Researcher: This site on a DNA replication protein mixes oily side chains with polar and charged groups. A binder has to cover the former without leaving the latter short of partners.

The target is: MFSKKITDSDKFLDLPLSTQALYFHLNMHADDDGFVDSTKTIKRMIGASDGDLRILMEQAFILPFESGVIVIKDWRVHNYIPKDRYQKTIYTTEFNRLVLEENKSYTKCIQHGYAD

The starting minibinder, with 93 residues in two helices, is: GDDDEELEEEIEKEIEWLERQEKTFDRMFKQLRKNSKKQSKKSKNPKEIRQFARIMKVSKKYLKKLKRKFKRLRKRKKRELKRLKKKKKKKKG

Predicted structure:
């Protein structure tokens, strides 16, 4: 869900309230792999701005994709989902571009590094 | 048998996960509330203060909705667990 390691950090706590609220609402709407496809709807629901989304991207709390889908970078740090409940994301193209680092954060795979 | 014990363990794990989600929702709201109070004290802009109030109102409403959903799921899983334990006691020759 929400790891205290991330949400108790100065990096997160220093964000504007609207940015913090947007992050929590994105997490609450994410699928079991951390993907969200309804970012504009969620933003409007809480009265957040495109600036709040930009802050989350710049501070690397979320990773955007060209399709308009985003993923929560630290999803695997936050969430352990029981195997019988787990449902794989439908965003398999985006999911296949992710690698999981040692700290359980997602990163996007670098395309030219793929050629080796 | 052993299959029944594995199923009971999986249901118990699901109940625990649901309880952790509810606690996390409460922690998130308390954190937002704390930050809202801090930023409201620093702000001299009434428009910003109204925005903070709106954010907190919407977040509280949505959190209440999610907690109801998770409470219903947890109760359903608890009833399922109770039925498995009762079935286990009714095994007779």
């Amino acid at each position: 869900m929400f790891s205290k390691k991330i949400t108790d950090s100065d990096k997160f706590l220093d964000l504007p309230l609207s940015t913090q609220a947007l992050y929590f609402h994105l997490n609450m709407h994410a699928d079991d792999d951390g993907f969200v496809d309804s970012t504009k709807t969620i933003k409007r629901m809480i009265g957040a701005s495109d600036g709040d989304l930009r802050i989350l991207m710049e501070q690397a709390f979320i990773l955007p994709f060209e399709s308009g889908v985003i993923v929560i970078k630290d999803w695997r740090v936050h969430n352990y989902i029981p195997k019988d409940r787990y449902q794989k994301t439908i965003y398999t193209t985006e999911f296949n571009r992710l690698v999981l680092e040692e700290n359980k954060s997602y990163t996007k795979c670098i395309q030219h590094g793929y050629a080796d | 048998g052993d299959d029944d014990e594995e199923l009971e363990e999986e249901i118990e794990k699901e109940i625990e996960w649901l309880e952790r989600q509810e606690k996390t929702f409460d922690r998130m709201f308390k954190q937002l509330r704390k930050n809202s109070k801090k930023q409201s004290k620093k702000s001299k802009n009434p428009k910003e203060i109204r925005q903070f109030a709106r954010i907190m109102k919407v977040s509280k409403k949505y959190l209440k909705k999610l907690k109801r959903k998770f409470k219903r799921l947890r109760k359903r899983k608890k009833r399922e667990l109770k039925r498995l334990k009762k079935k286990k006691k009714k095994k007779k020759g």

Modeller: Every structure and every effect on binding here is computed, not measured. Each candidate carries substitutions in the binder and is compared with the reference, the best design so far.

Researcher: What do Met28→Ile, Leu32→Met and Ser36→Leu do together?

Modeller: Predicted binding is greatly reduced. In the reference, binder Met28 and Leu32 share target Phe24, and Ser36 grazes target Leu17. The candidate has no reliable pose, and no single substitution can be blamed.

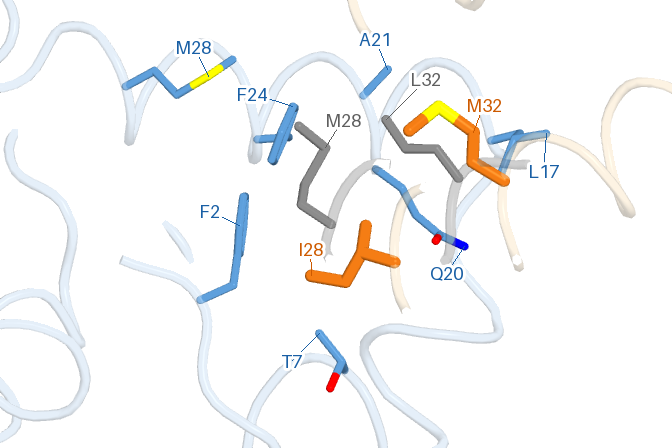
Leu32→Met and Met28→Ile near target Gln20, Ala21 and Phe24, with old side chains gray, new ones orange and target residues blue. These views use one predicted model apiece and draw its polar contacts as dashes; the text follows the consensus of the predictions, so the two can differ.

Researcher: And Ser59→Tyr?

Modeller: It is expected to reduce affinity sharply. The serine hydrogen-bonds to target His25, whereas tyrosine yields no dependable complex. The ring may be too bulky.

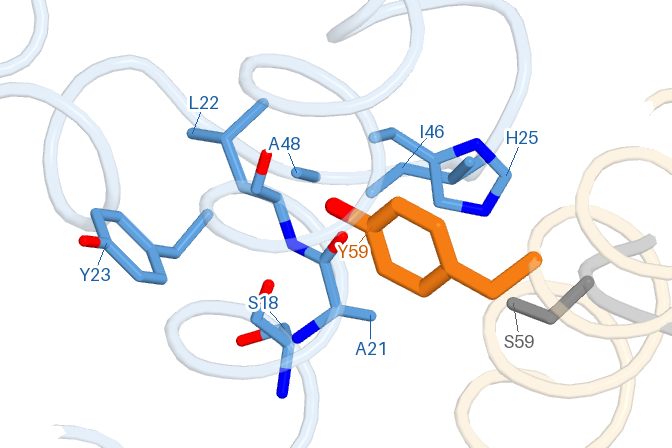
Ser59→Tyr, laid onto the earlier design's pose, near target Ala21, Leu22 and His25.

Researcher: What about Ser59→Val?

Modeller: Predicted binding again falls steeply, with the pose uncertain. Valine is far smaller than tyrosine but has no hydroxyl, so target His25 probably needs a partner both small and polar.

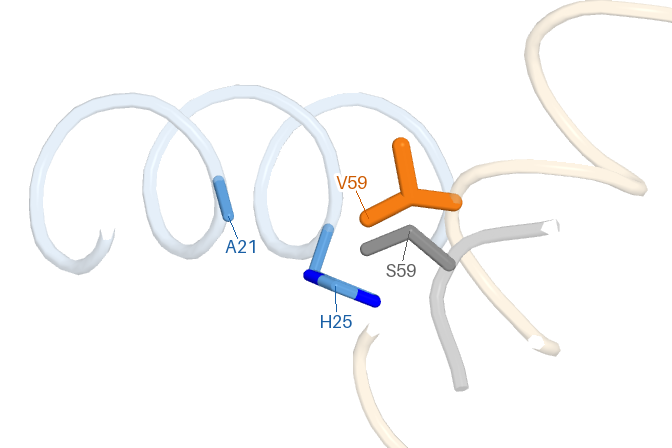
Ser59→Val beside target Ala21 and His25.

Researcher: How do Arg20→Phe, Gln51→Ser and Tyr62→Leu fare?

Modeller: Predicted binding is reduced. Binder Phe20 reaches target Met1, but Ser51 loses glutamine's hydrogen bond to the target's Gly47 backbone. Binder position 62 also trades target Met28 and His29 for His25 and Met45. Either loss could matter.

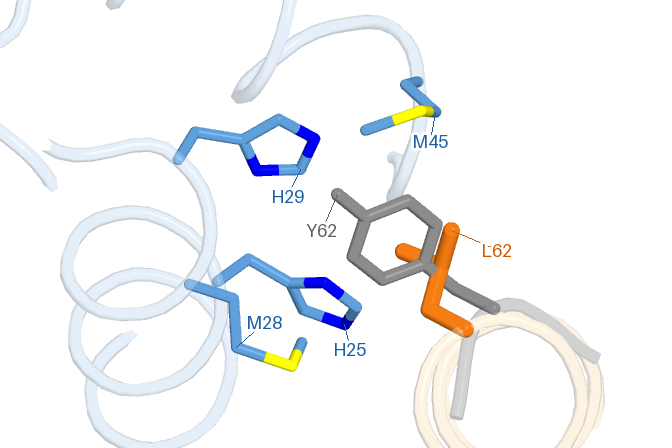
Tyr62→Leu among target His25, Met28, His29 and Met45.

Researcher: What happens with Gln39→Trp?

Modeller: A large drop in affinity is expected. Glutamine only brushes target Leu17, and tryptophan leaves no trustworthy pose. Perhaps the large ring cannot fit against the neighboring target loop.

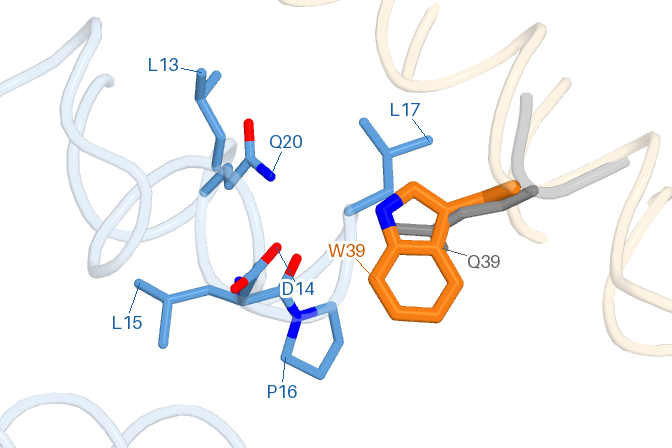
Gln39→Trp near target Leu15, Pro16 and Leu17.

Researcher: And Gln21→Met with Gln31→Ser?

Modeller: Predicted binding is improved, so this becomes the reference. Binder position 21 leaves target Met1, and position 31 gives up a hydrogen bond to the target's Thr7 backbone. Meanwhile binder Phe29 and Ser59 gain target Phe24 as Leu32 loses it, and binder Phe25 gains target Asn27. The helices may settle better, though neither substitution is isolated.

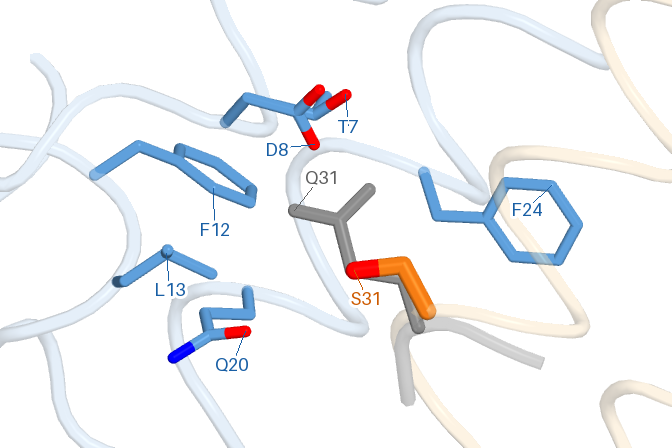
Gln31→Ser near target Thr7, Asp8 and Leu13.

Researcher: What does Phe52→Tyr do?

Modeller: It is expected to reduce affinity. Both rings rest on target Leu17, so the contacts don't explain it, although a hydroxyl may be unwelcome beside an oily partner.

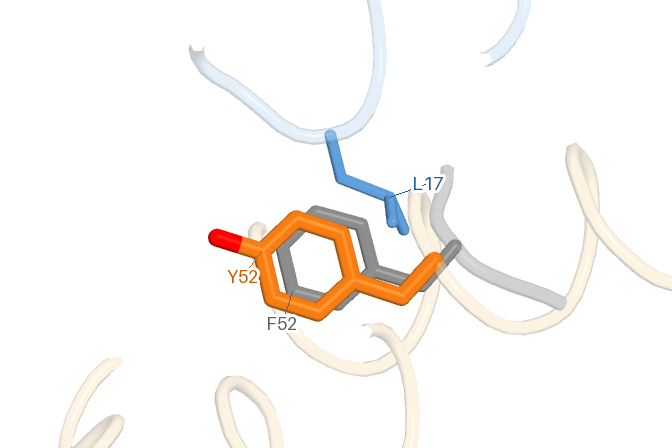
Phe52→Tyr beside target Leu17.

Researcher: And Met21→Lys?

Modeller: This is expected to enhance affinity and is carried forward. Methionine skims target Asn79, while lysine has no lasting partner. Elsewhere, binder Asn35 gains a hydrogen bond to the target's Leu13 backbone. The benefit seems indirect, perhaps because lysine tolerates exposure to water better.

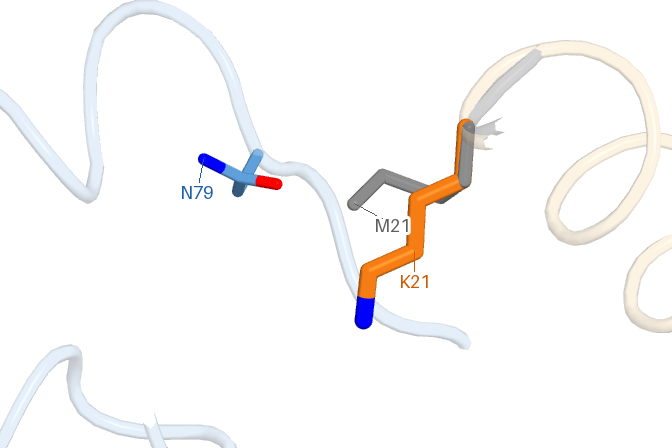
Met21→Lys near target Asn79.

Researcher: How about Phe52→Leu?

Modeller: Predicted binding is greatly reduced. Leucine still meets target Leu17, but binder Asn35 loses its bond to the target's Leu13 backbone. In this reference, the smaller side chain may disturb how the neighboring helix sits.

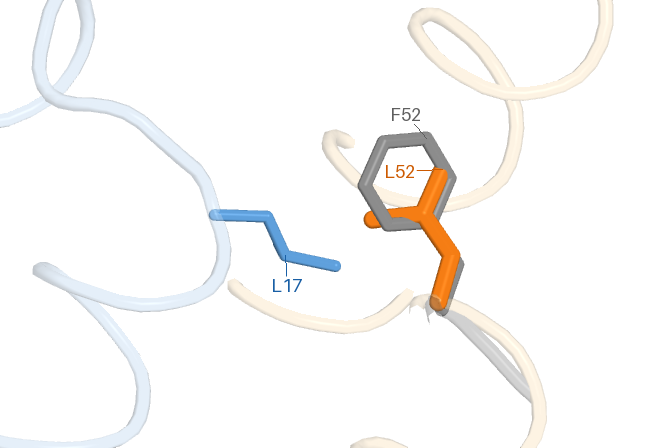
Phe52→Leu beside target Leu17.

Researcher: What comes of Ser36→Thr?

Modeller: Affinity is expected to fall. Both residues lie against target Leu17. Binder Ile55 gains target Ala21 and Val58 gains target Ile46, but binder Trp17 loses target Arg85. The extra methyl may nudge the whole binder.

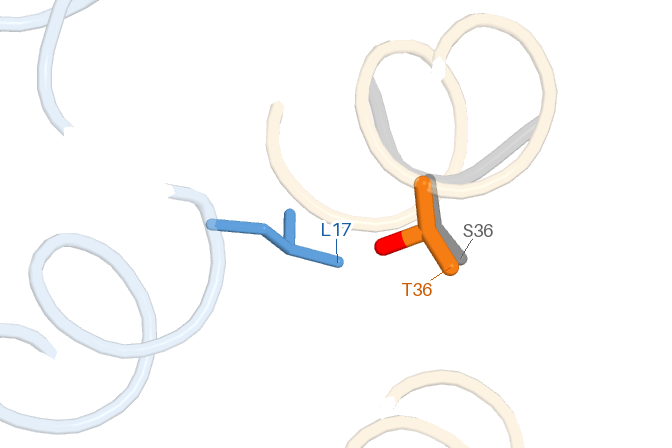
Ser36→Thr beside target Leu17.

Researcher: And Asn35→Glu?

Modeller: Predicted binding is reduced. Asparagine hydrogen-bonds to target Gln20 and the Leu13 backbone, whereas glutamate merely leans on Leu13. A charged glutamate cannot donate hydrogen bonds, which may be the difficulty.

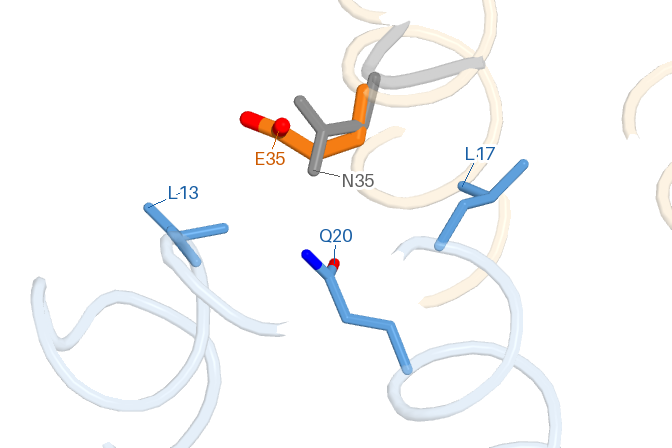
Asn35→Glu among target Leu13, Leu17 and Gln20.

Researcher: What about Phe25→Ile, Leu32→Trp and Leu66→Val?

Modeller: Together they are expected to reduce affinity greatly. Binder position 25 abandons target Phe24, Asn27 and Met28 for Met1, and position 32 loses target Gln20, while Val66 keeps target Met28. Poorer central packing is a plausible cause, but the effects cannot be separated.

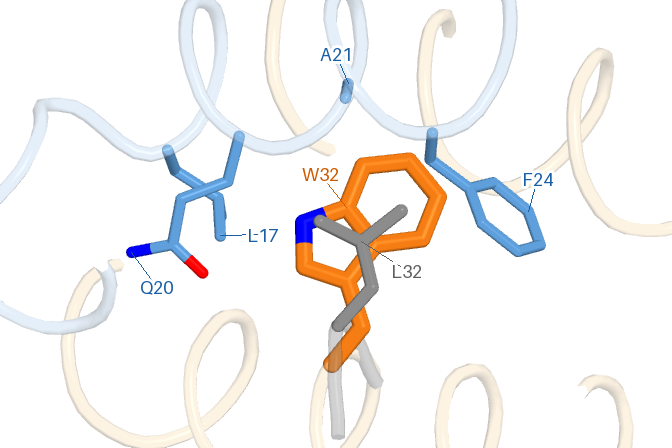
Leu32→Trp among target Leu17, Gln20, Ala21 and Phe24.

Researcher: How do Lys13→Glu, Asn35→Ser and Val58→Ile turn out?

Modeller: Predicted binding is improved, and all three enter the reference. Binder Glu13 hydrogen-bonds to target Tyr80, where lysine only grazed Pro82. Binder Ser35 keeps the bond to target Gln20 while dropping the one to Leu13. The larger binder Ile58 covers target Ile46 as well as Met45. The credit belongs to the set.

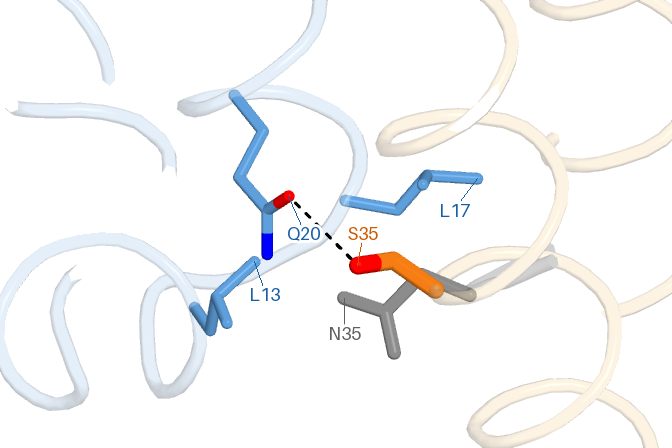
Asn35→Ser among target Leu13, Leu17 and Gln20.

Researcher: And Asp4→Leu, Glu10→Gln and Trp17→Tyr?

Modeller: Predicted binding is essentially unchanged, so the reference stays. Binder Gln10 replaces a like-charge encounter with target Asp84 by a hydrogen bond. Binder Tyr17 still covers target Ile81, Pro82 and Arg85 but lacks tryptophan's bond to the Tyr80 backbone. These effects may cancel. Binder position 4 stays clear of the target.

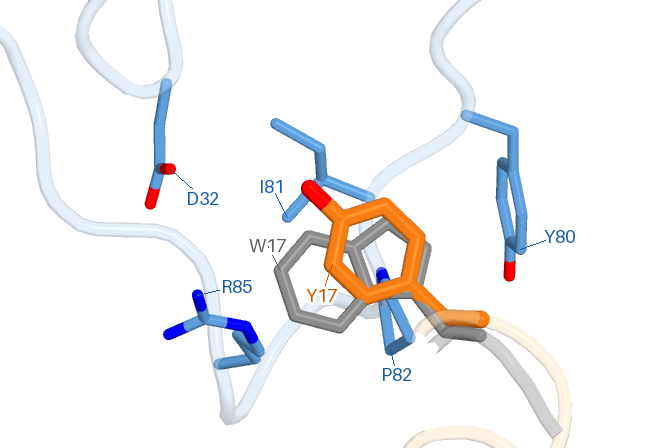
Trp17→Tyr near target Tyr80, Ile81, Pro82 and Arg85.

Researcher: What do Glu14→Asn and Ser31→Asn do?

Modeller: Affinity is expected to stay about level, and neither is kept. Binder Asn14 hydrogen-bonds to target Asp84, which glutamate would repel. Target Asp8 gains a hydrogen bond from binder Asn31 and a salt bridge from binder Arg27. Such pairings may do little more than replace bonds to water.

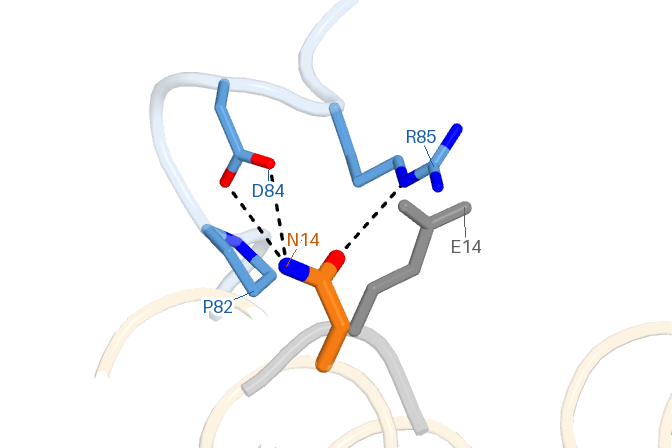
Glu14→Asn near target Pro82, Asp84 and Arg85.

Researcher: What about Thr24→Arg with Phe52→Leu?

Modeller: Predicted binding hardly moves, and the reference stands. Where threonine brushed target Phe2, binder Arg24 hydrogen-bonds to target Asn27 and touches His78. Binder Ile55 and Met56 join Leu52 on target Leu17. Leucine's earlier cost therefore depends on context: these contacts may compensate, or the intervening substitutions may make it tolerable.

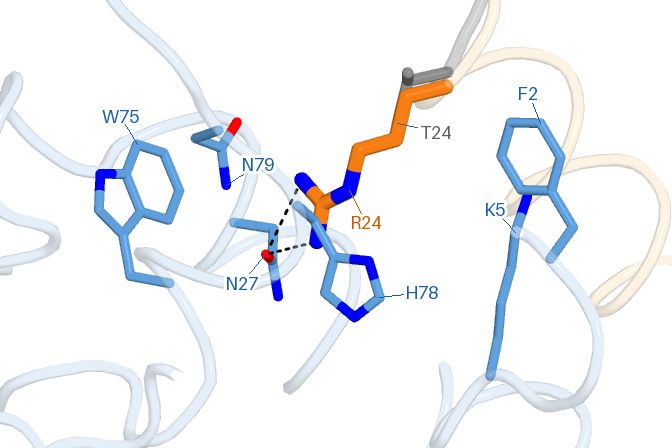
Thr24→Arg near target Phe2, Asn27 and His78.

Researcher: And Leu18→Phe with Leu84→Ala?

Modeller: No real change in affinity is expected, and neither is adopted. Neither binder leucine has a stable target contact. The phenylalanine only skims target Arg85 and the alanine reaches nothing, so both positions seem peripheral.

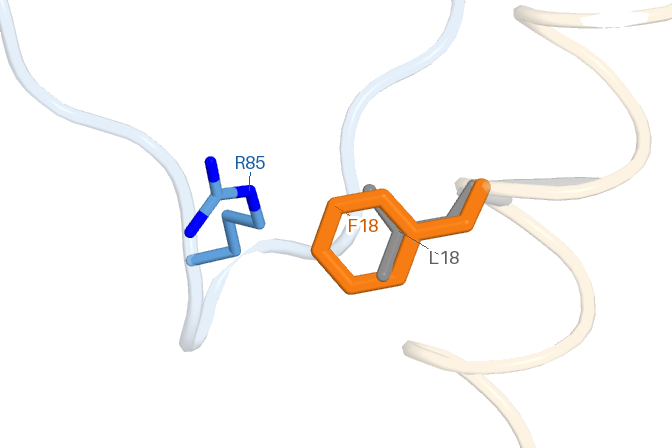
Leu18→Phe near target Arg85.

Researcher: What does Phe25→Gln do?

Modeller: It is expected to reduce affinity. The ring spans target Phe24, Asn27 and Met28, but glutamine keeps only Met28, and binder Leu63 loses that same partner. Isoleucine also failed to cover this patch, which suggests it suits a broad aromatic face.

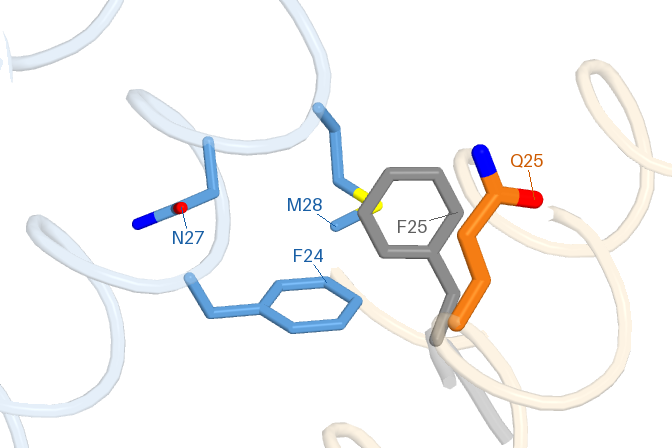
Phe25→Gln beside target Phe24, Asn27 and Met28.

Researcher: Which design comes out best overall?

Modeller: The one carrying Lys13→Glu, Gln21→Lys, Gln31→Ser, Asn35→Ser and Val58→Ile. Its predicted binding is greatly improved over the start, and its interface is modelled with confidence.

Its sequence is: GDDDEELEEEIEEEIEWLERKEKTFDRMFKSLRKSSKKQSKKSKNPKEIRQFARIMKISKKYLKKLKRKFKRLRKRKKRELKRLKKKKKKKKG

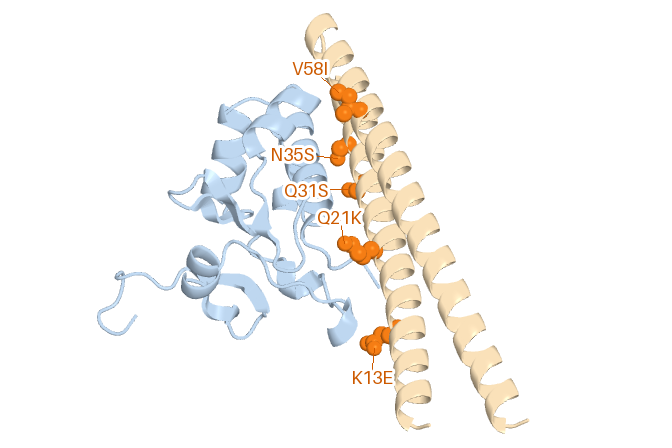
The final complex, with the target pale blue, the binder pale orange and side chains that differ from the start as orange spheres.

Researcher: So what does this target want from a binder?

Modeller: The predictions favor a hydrophobic core around target Phe24 and Met28, supplied by binder Phe25, Met28, Phe29, Tyr62, Leu63 and Leu66. Binder Leu32 and Phe52 cover target Leu17, Ile58 covers target Met45 and Ile46, and Trp17 rests on the target's Tyr80 loop. The evidence for an aromatic ring is clearest at binder position 25, and depends on context at 52.

They also favor small polar binder residues at close quarters: Ser59 facing target His25, Ser35 facing target Gln20, and Ser36 beside target Leu17. Further out, binder Glu13, Gln39 and Gln51 supply hydrogen bonds, and position 21 does better with lysine than methionine.

They argue against enlarging binder Ser36 or Ser59, and against tryptophan at 39, glutamate at 35 or tyrosine at 52. Extra polar pairings with target Asp8 and Asp84 bring no net predicted gain in these combinations, so the fit of the core comes first.